# A nanobody against a lipocalin-like domain from Saccharophagus degradans

The surface this nanobody covers consists of strands and their connecting loops, with hydrophobic side chains lying among charged ones. It belongs to a lipocalin-like domain-containing protein from Saccharophagus degradans. All structures and binding outcomes here are computed predictions, and none comes from an assay.

Target sequence: MGCTQKVPTDSAALIGEWRLKAITYSDGEFRQMESGNRVEFTSTDIMESIKGYGKRRYSYSREDNVLVLTSGADKVVWSILSQQQDVLSVETPIGVYQLVKH

Starting nanobody: QVQLVESGGGLVQAGGSLRLSCAASGFKNSGAQWHWYRQAPGKEREWVAAISSKYDKTHYADSVKGRFTISRDNAKNTVYLQMNSLKPEDTAVYYCNVNAPVDPFQFENYWGQGTQVTVSA

Backbone model:
Amino acid sequence: MGCTQKVPTDSAALIGEWRLKAITYSDGEFRQMESGNRVEFTSTDIMESIKGYGKRRYSYSREDNVLVLTSGADKVVWSILSQQQDVLSVETPIGVYQLVKH
Amino acid sequence: QVQLVESGGGLVQAGGSLRLSCAASGFKNSGAQWHWYRQAPGKEREWVAAISSKYDKTHYADSVKGRFTISRDNAKNTVYLQMNSLKPEDTAVYYCNVNAPVDPFQFENYWGQGTQVTVSA
């Protein structure tokens, strides 16, 4: 009987609260974020909590490394660039988020 | 002022092909995320495809995978939707949409006027 390593589902591996550590914008500018900026994933929703900008909530689905976020009738796509243990890099319309799990 | 202009729609027989274009003006393309949506009469707007402007990552609705291809030409600030193997169910007004960053942590959505695609049986 061989050892079977379960590959976490894309959604399960994302679940939890992540600190938004930094954003790299499309022009290459890097911004390190202050504490208190978070992105939370549940099995169905993403909640961004950004100081000074409040909260944005999306429902989402995942296919491969692409997250399709929905708010009302609008879609936003987040593309996972790398996902390692407690570090997640995601391209968003704002820029590339570096997320660190709590 | 941001403007998006779609073109390339028309009438085509089932099995045929069309290429839609969306030309943008009034914003920087870098970092913008482009989408195609469509809306058939009496139905809710349906998302079709997306492409990121920096990493060329693409994603498609299940209903169009393998038949539609989104691509872009940054020099022309233009995004395309190549539609092959068209079906009557693809009949809709097709809309271009851009999520464009406007400050350090916000983006705005811009929409074109739409182009009609009609696929006859």

Residues are numbered sequentially along each chain, without an antibody numbering scheme. Every mutation is in the nanobody, and each variant is built on and compared with the incumbent, the best design so far.

## The CDR loops against the target's strands

True or false: the variant with tyrosine 55 to tryptophan and phenylalanine 105 to aspartate binds less tightly than the incumbent.

Result: True, it is predicted to bind far less tightly. In the incumbent, Tyr55 in CDR2 rests against the target's Leu81 and Glu91, and Phe105 in CDR3 against its Ile50 and Tyr53. The variant cannot be placed reliably on the target, and either mutation could be responsible.

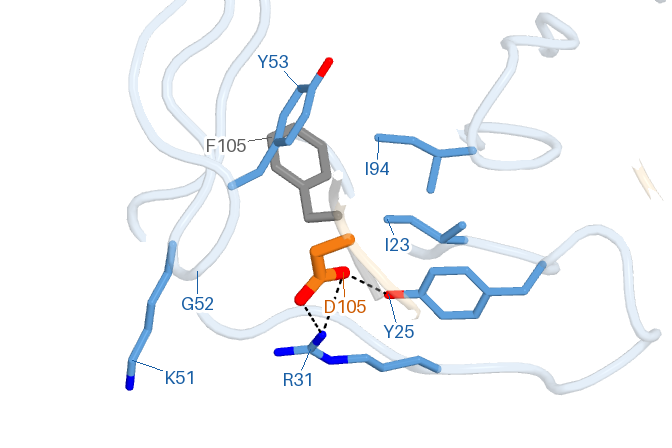
Phenylalanine 105 to aspartate near the target's Ile23, Tyr25 and Tyr53, with the old side chain gray, the new one orange and target residues blue. These views use one predicted model apiece and draw its polar contacts as dashes; the text follows the consensus of the predictions, so the two can differ.

Is glutamine 33 to methionine, with phenylalanine 105 to tryptophan, deleterious to binding?

Result: No, the pair is predicted to be neutral. Tryptophan keeps the old contacts and adds the target's Ile23 and Met33. In CDR1, methionine gives up a hydrogen bond to the target's Val77 backbone and touches its Glu91 instead. The framework loses polar links to the target's Asp74 and Lys75, so gains and losses may cancel.

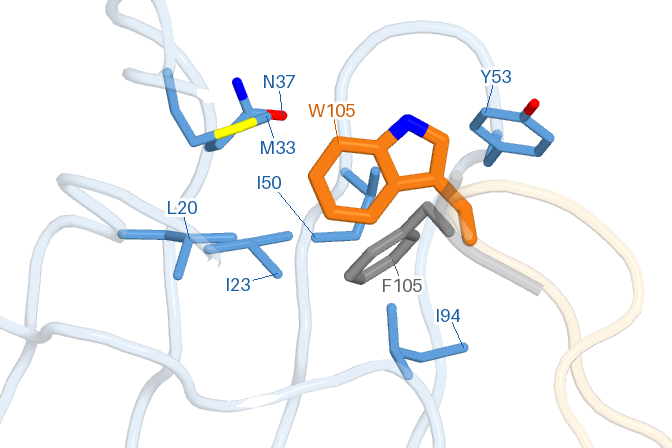
Phenylalanine 105 to tryptophan among the target's Ile23, Met33, Ile50 and Tyr53.

Would you expect serine 52 to threonine to destabilise the complex?

Result: No, the complex is predicted to be stabilised, and this becomes the incumbent. Threonine keeps serine's hydrogen bond to the target's Glu91, while the backbones of CDR2 neighbours Ser53 and Tyr55 gain bonds to the same residue. The branched side chain plausibly steadies the loop around that glutamate.

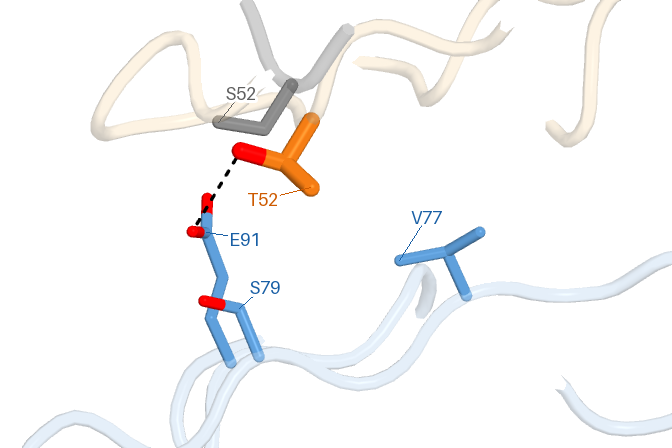
Serine 52 to threonine beside the target's Val77, Ser79 and Glu91.

## CDR3 and CDR1

Is the effect of asparagine 99 to serine, with glutamine 106 to aspartate, on affinity positive, negative or null?

Result: Negative, in the prediction. Both CDR3 positions keep their partners, 99 with the target's Pro93 and 106 with its Tyr53, and aspartate even adds a salt bridge to its Arg56. These contacts do not explain the decline.

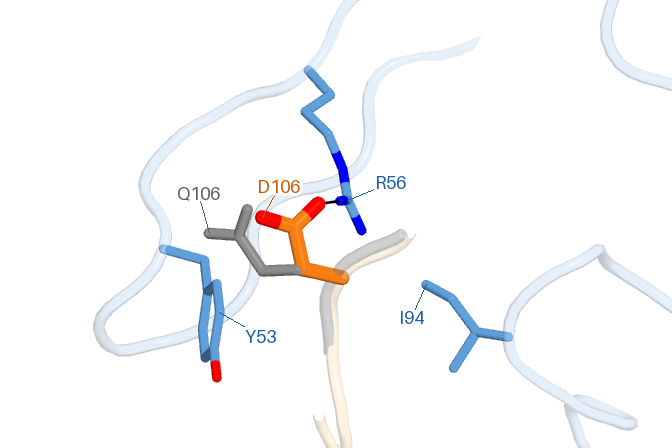
Glutamine 106 to aspartate near the target's Tyr53, Arg56 and Ile94.

Is proline 104 to arginine likely to strengthen binding?

Result: No, it is predicted to be neutral, so proline stays. Arginine keeps the backbone hydrogen bond to the target's Tyr25 and trades contact with its Arg31 for salt bridges to Asp27 and Glu29. The cost of stripping water from these charges, or of losing proline's rigidity, may offset the attraction.

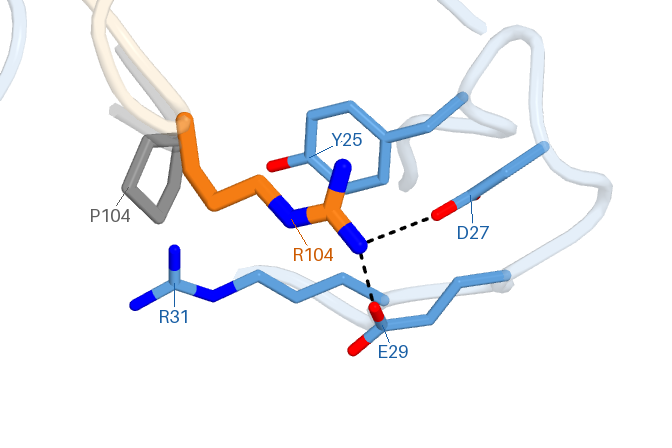
Proline 104 to arginine with the target's Tyr25, Asp27, Glu29 and Arg31.

True or false: the variant with phenylalanine 105 to threonine and phenylalanine 107 to asparagine binds less tightly than the incumbent.

Result: True, predicted binding is much weaker. Position 105 had touched the target's Ile23, Arg31, Met33, Ile50 and Tyr53, and keeps only Ile50 and a backbone bond to Arg56. Position 107 loses the target's Val76 and Pro93, retaining Ile94. Small polar groups probably leave both patches poorly covered, though their separate costs are unknown.

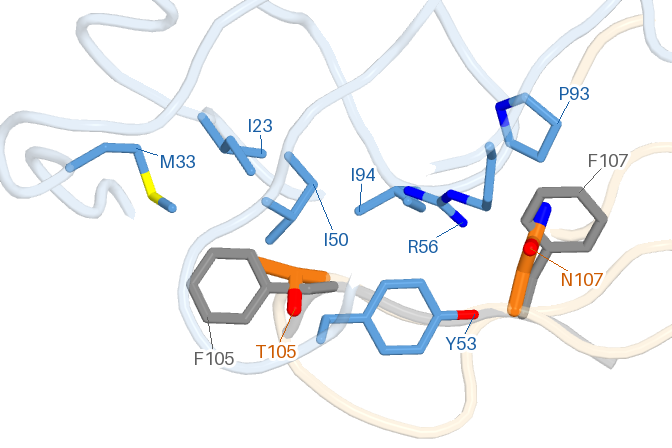
Phenylalanine 105 to threonine and phenylalanine 107 to asparagine near the target's Ile50, Tyr53, Pro93 and Ile94.

Is glycine 31 to alanine deleterious to binding?

Result: No, it is modelled as neutral. This CDR1 position loses a backbone hydrogen bond to the target's Ser26 and only grazes Ser26 and Pro93, which suggests the bond contributes little.

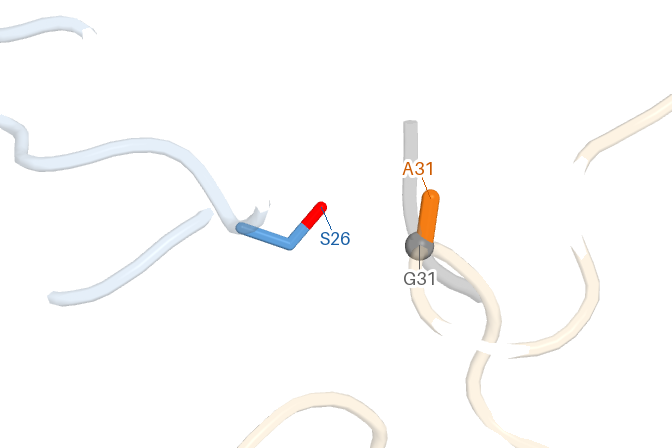
Glycine 31 to alanine beside the target's Ser26.

Would you expect phenylalanine 105 to glutamate to destabilise the complex?

Result: Yes, the complex is predicted to be destabilised. Glutamate finds a hydrogen bond to the target's Tyr25 and a salt bridge to its Arg31, but abandons Ile23, Ile50 and Tyr53. The neighbouring nanobody residue, Pro104, loses its contacts too. New polar bonds apparently cannot replace the hydrophobic packing here.

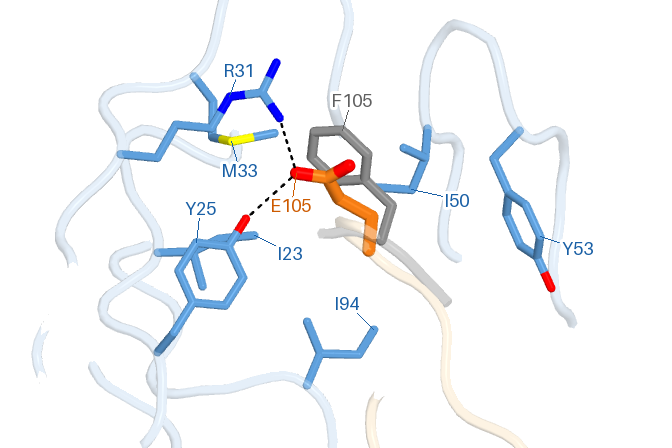
Phenylalanine 105 to glutamate among the target's Ile23, Tyr25, Arg31, Ile50 and Tyr53.

Is the effect of serine 30 to asparagine, with phenylalanine 105 to tryptophan, on affinity positive, negative or null?

Result: Negative, as computed. Position 30 in CDR1 stays marginal, while tryptophan reaches the target's Leu20 and Tyr97 but leaves its Arg31 and Met33. Elsewhere, the salt bridge to the target's Asp74 and two CDR2 backbone bonds to its Glu91 disappear. The larger ring may shift the whole binder, though neither mutation is tested alone.

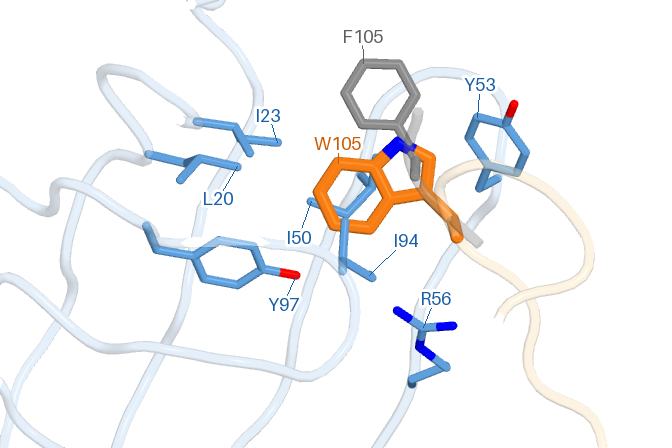
Phenylalanine 105 to tryptophan among the target's Leu20, Ile23, Ile50, Tyr53 and Tyr97.

Is asparagine 99 to leucine likely to strengthen binding?

Result: Yes, binding is predicted to strengthen, and leucine is carried forward. Asparagine touches only the target's Pro93, whereas leucine also reaches Val76. A nonpolar side chain of similar size likely suits these partners, which offer an amide no side-chain hydrogen bonds.

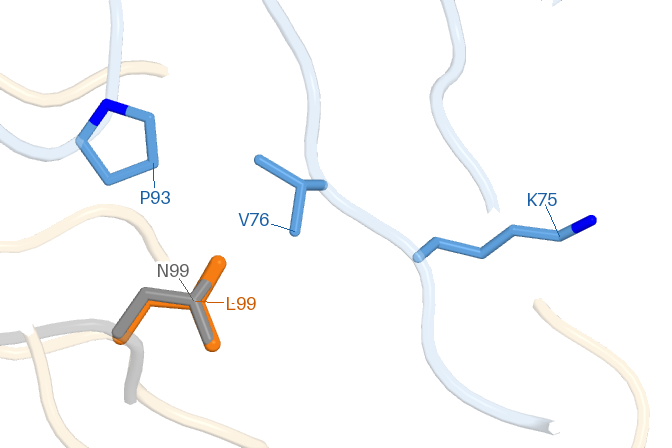
Asparagine 99 to leucine beside the target's Lys75, Val76 and Pro93.

## CDR2 and the acidic patches

True or false: the variant with threonine 52 to asparagine and serine 53 to arginine binds less tightly than the incumbent.

Result: True, it is predicted to bind less tightly. Both original residues hydrogen-bond to the target's Glu91. Asparagine redirects its bond to the target's Ser79, and arginine merely brushes Ser26 and Glu91, forming no salt bridge. Disruption of the bonds around the glutamate is the likely cost.

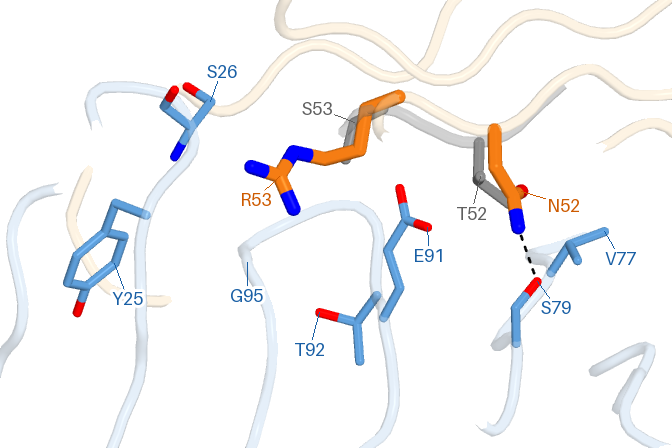
Threonine 52 to asparagine and serine 53 to arginine near the target's Ser26, Ser79 and Glu91.

Is alanine 50 to tyrosine deleterious to binding?

Result: Yes, it is predicted to be deleterious. Tyrosine makes fuller contact with the target's Val77, but three other nanobody residues lose partners: Lys54 its backbone bond to Glu91, His59 its contact with Val66, and Lys65 its salt bridge to Glu63. The ring may be wedging the surfaces apart.

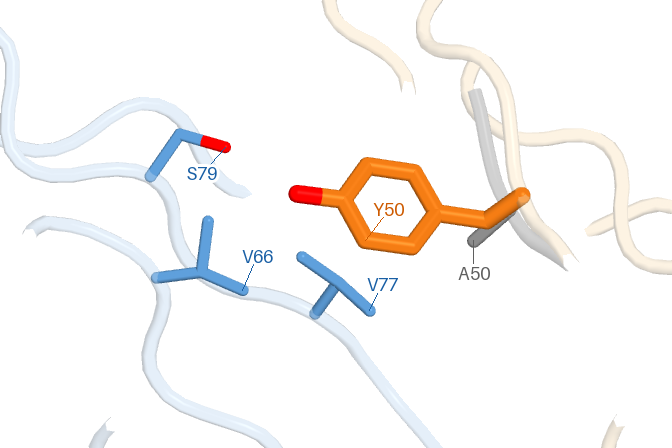
Alanine 50 to tyrosine near the target's Val66, Val77 and Ser79.

Would you expect lysine 54 to leucine, with proline 104 to arginine, to destabilise the complex?

Result: No, the complex is predicted to be stabilised, and both mutations join the incumbent. Leucine keeps the backbone bond to the target's Glu91 and adds packing against Glu91 and Ser26. Arginine again bridges to the target's Asp27 and Glu29, despite the like charge of its Arg31 nearby. Arginine alone was neutral earlier, which hints at leucine, but the incumbent has since changed and leucine is never tested alone.

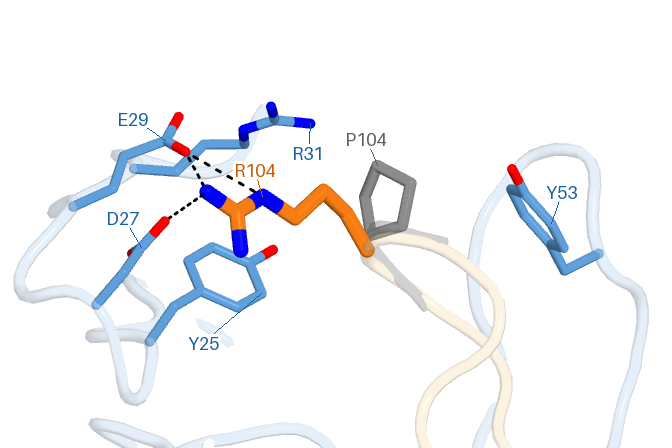
Proline 104 to arginine with the target's Tyr25, Asp27, Glu29, Arg31 and Tyr53.

## CDR3 and the target's Val76 and Pro93

Is the effect of phenylalanine 107 to proline on affinity positive, negative or null?

Result: Negative, by prediction. Phenylalanine spans the target's Val76, Pro93 and Ile94, while proline reaches only Ile94. The nanobody's Gln106 also loses the target's Tyr53. Proline is nonpolar but probably too short, and it may bend the loop as well.

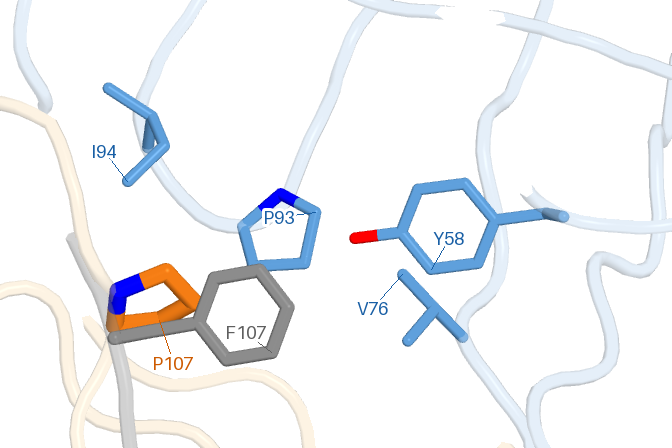
Phenylalanine 107 to proline near the target's Val76, Pro93 and Ile94.

Is leucine 99 to asparagine likely to strengthen binding?

Result: No, the reversal is predicted to weaken it. Asparagine keeps the target's Pro93 but loses Val76, and framework Tyr37 no longer lies against the target's Lys75. Swaps in both directions thus support leucine's hydrophobic reach.

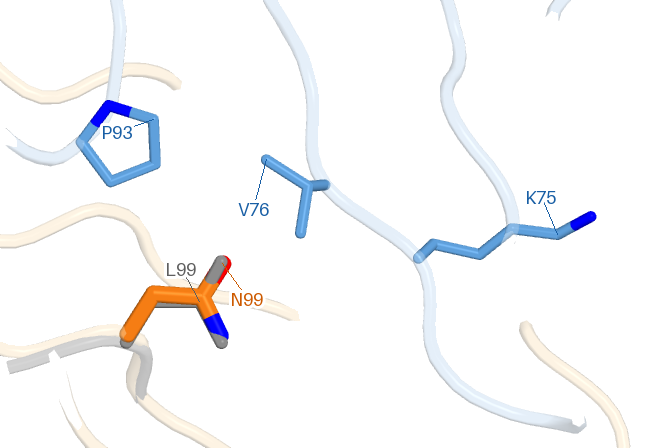
Leucine 99 to asparagine beside the target's Lys75, Val76 and Pro93.

## Around CDR1 and the middle of CDR3

True or false: the glycine 31 to serine variant binds less tightly than the incumbent.

Result: False, predicted binding is roughly equal. Both residues only skim the target's Ser26 and Pro93. As with alanine, a small side chain seems to be tolerated without adding anything.

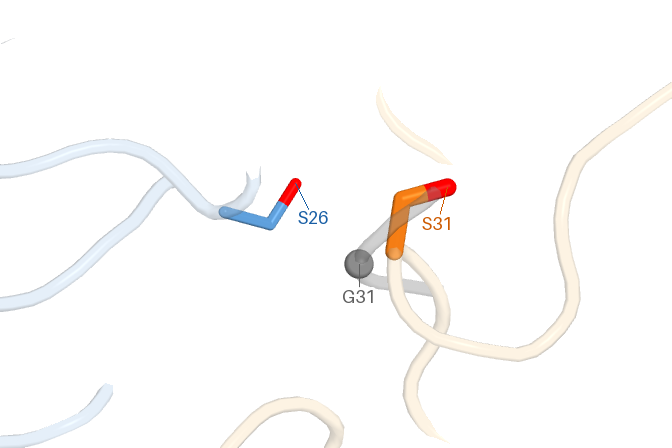
Glycine 31 to serine beside the target's Ser26.

Is tryptophan 34 to alanine deleterious to binding?

Result: No, it is predicted to be neutral. Neither residue at this CDR1 position makes lasting contact with the target. This position usually faces a nanobody's core, so the mutation could still harm folding.

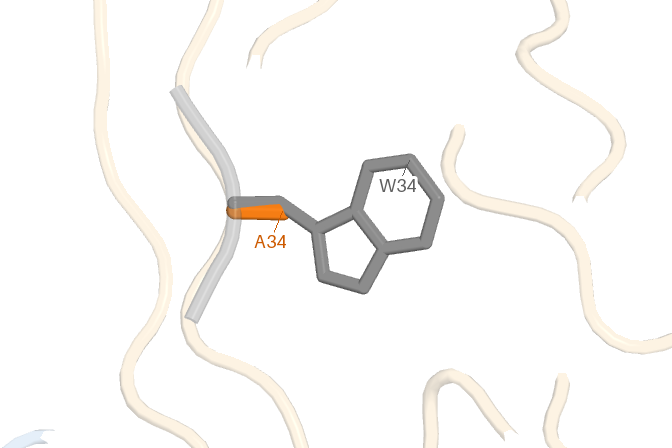
Tryptophan 34 to alanine, with no target residue close enough to be drawn.

Would you expect phenylalanine 105 to valine to destabilise the complex?

Result: No, predicted stability stays about the same, and phenylalanine remains. Valine gives up the target's Ile23 and Met33 but holds Ile50, Tyr53 and the backbone bond to Arg56. Nonpolar contact with Ile50 and Tyr53 may therefore matter more than an aromatic ring.

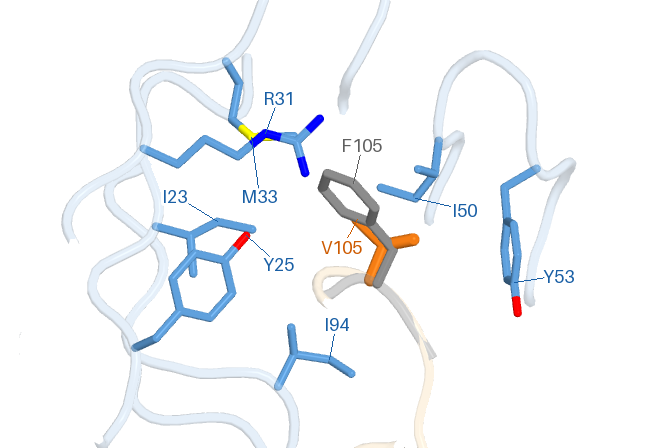
Phenylalanine 105 to valine among the target's Ile23, Met33, Ile50 and Tyr53.

Is the effect of aspartate 103 to asparagine on affinity positive, negative or null?

Result: Null, as modelled. Either side chain makes only glancing contact with the target's Tyr53, so this CDR3 charge appears dispensable.

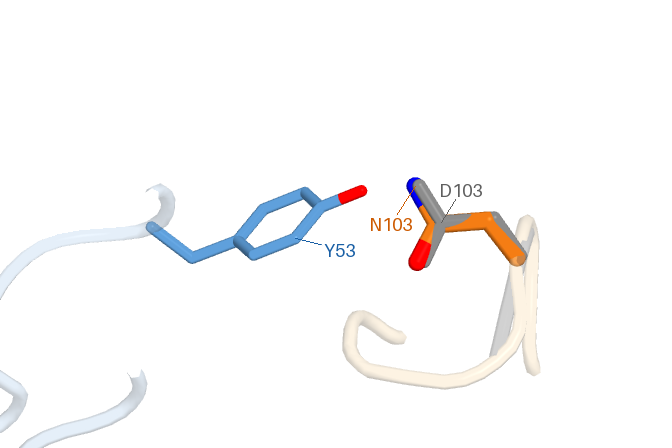
Aspartate 103 to asparagine beside the target's Tyr53.

## What this target wants from a binder

The best design carries serine 52 to threonine, lysine 54 to leucine, asparagine 99 to leucine and proline 104 to arginine. It is predicted to bind far better than the starting nanobody, with a confidently modelled interface.

Final nanobody: QVQLVESGGGLVQAGGSLRLSCAASGFKNSGAQWHWYRQAPGKEREWVAAITSLYDKTHYADSVKGRFTISRDNAKNTVYLQMNSLKPEDTAVYYCNVLAPVDRFQFENYWGQGTQVTVSA

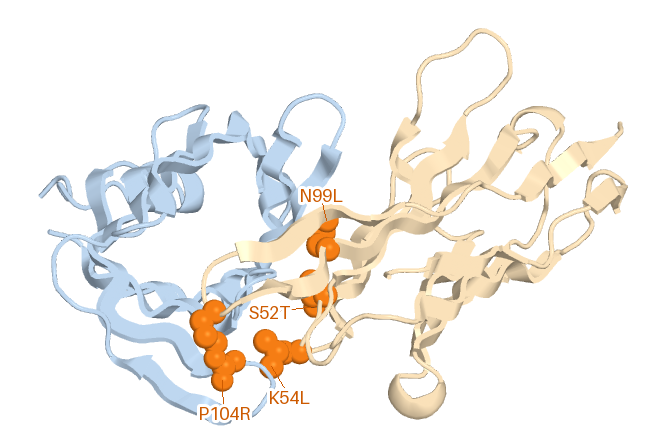
The whole final complex, with the target pale blue, the binder pale orange and side chains that differ from the start as orange spheres.

The predictions favor nonpolar CDR3 side chains on two target patches. The nanobody's Leu99 and Phe107 cover the target's Val76 and Pro93, and variants that lose Val76 fare worse. Position 105 covers the target's Ile50 and Tyr53, where phenylalanine and valine serve about equally and tryptophan shows no advantage in the pairs tried.

In CDR2, they favor small hydroxyl residues, Thr52 and Ser53, that join the loop's backbone in bonding to the target's Glu91. Leu54 and Arg104 are favored as a pair, with the arginine facing the target's Asp27 and Glu29. The nanobody's Tyr37, Arg45 and Lys65 complete the interface, meeting the target's Lys75, Asp74 and Glu63 respectively.

The predictions argue against acidic or small polar residues at 105, short side chains at 107 and a bulky ring at 50. Positions 31, 34 and 103 offer no gain with the substitutions tried, and a new salt bridge is a poor trade when it costs hydrophobic packing.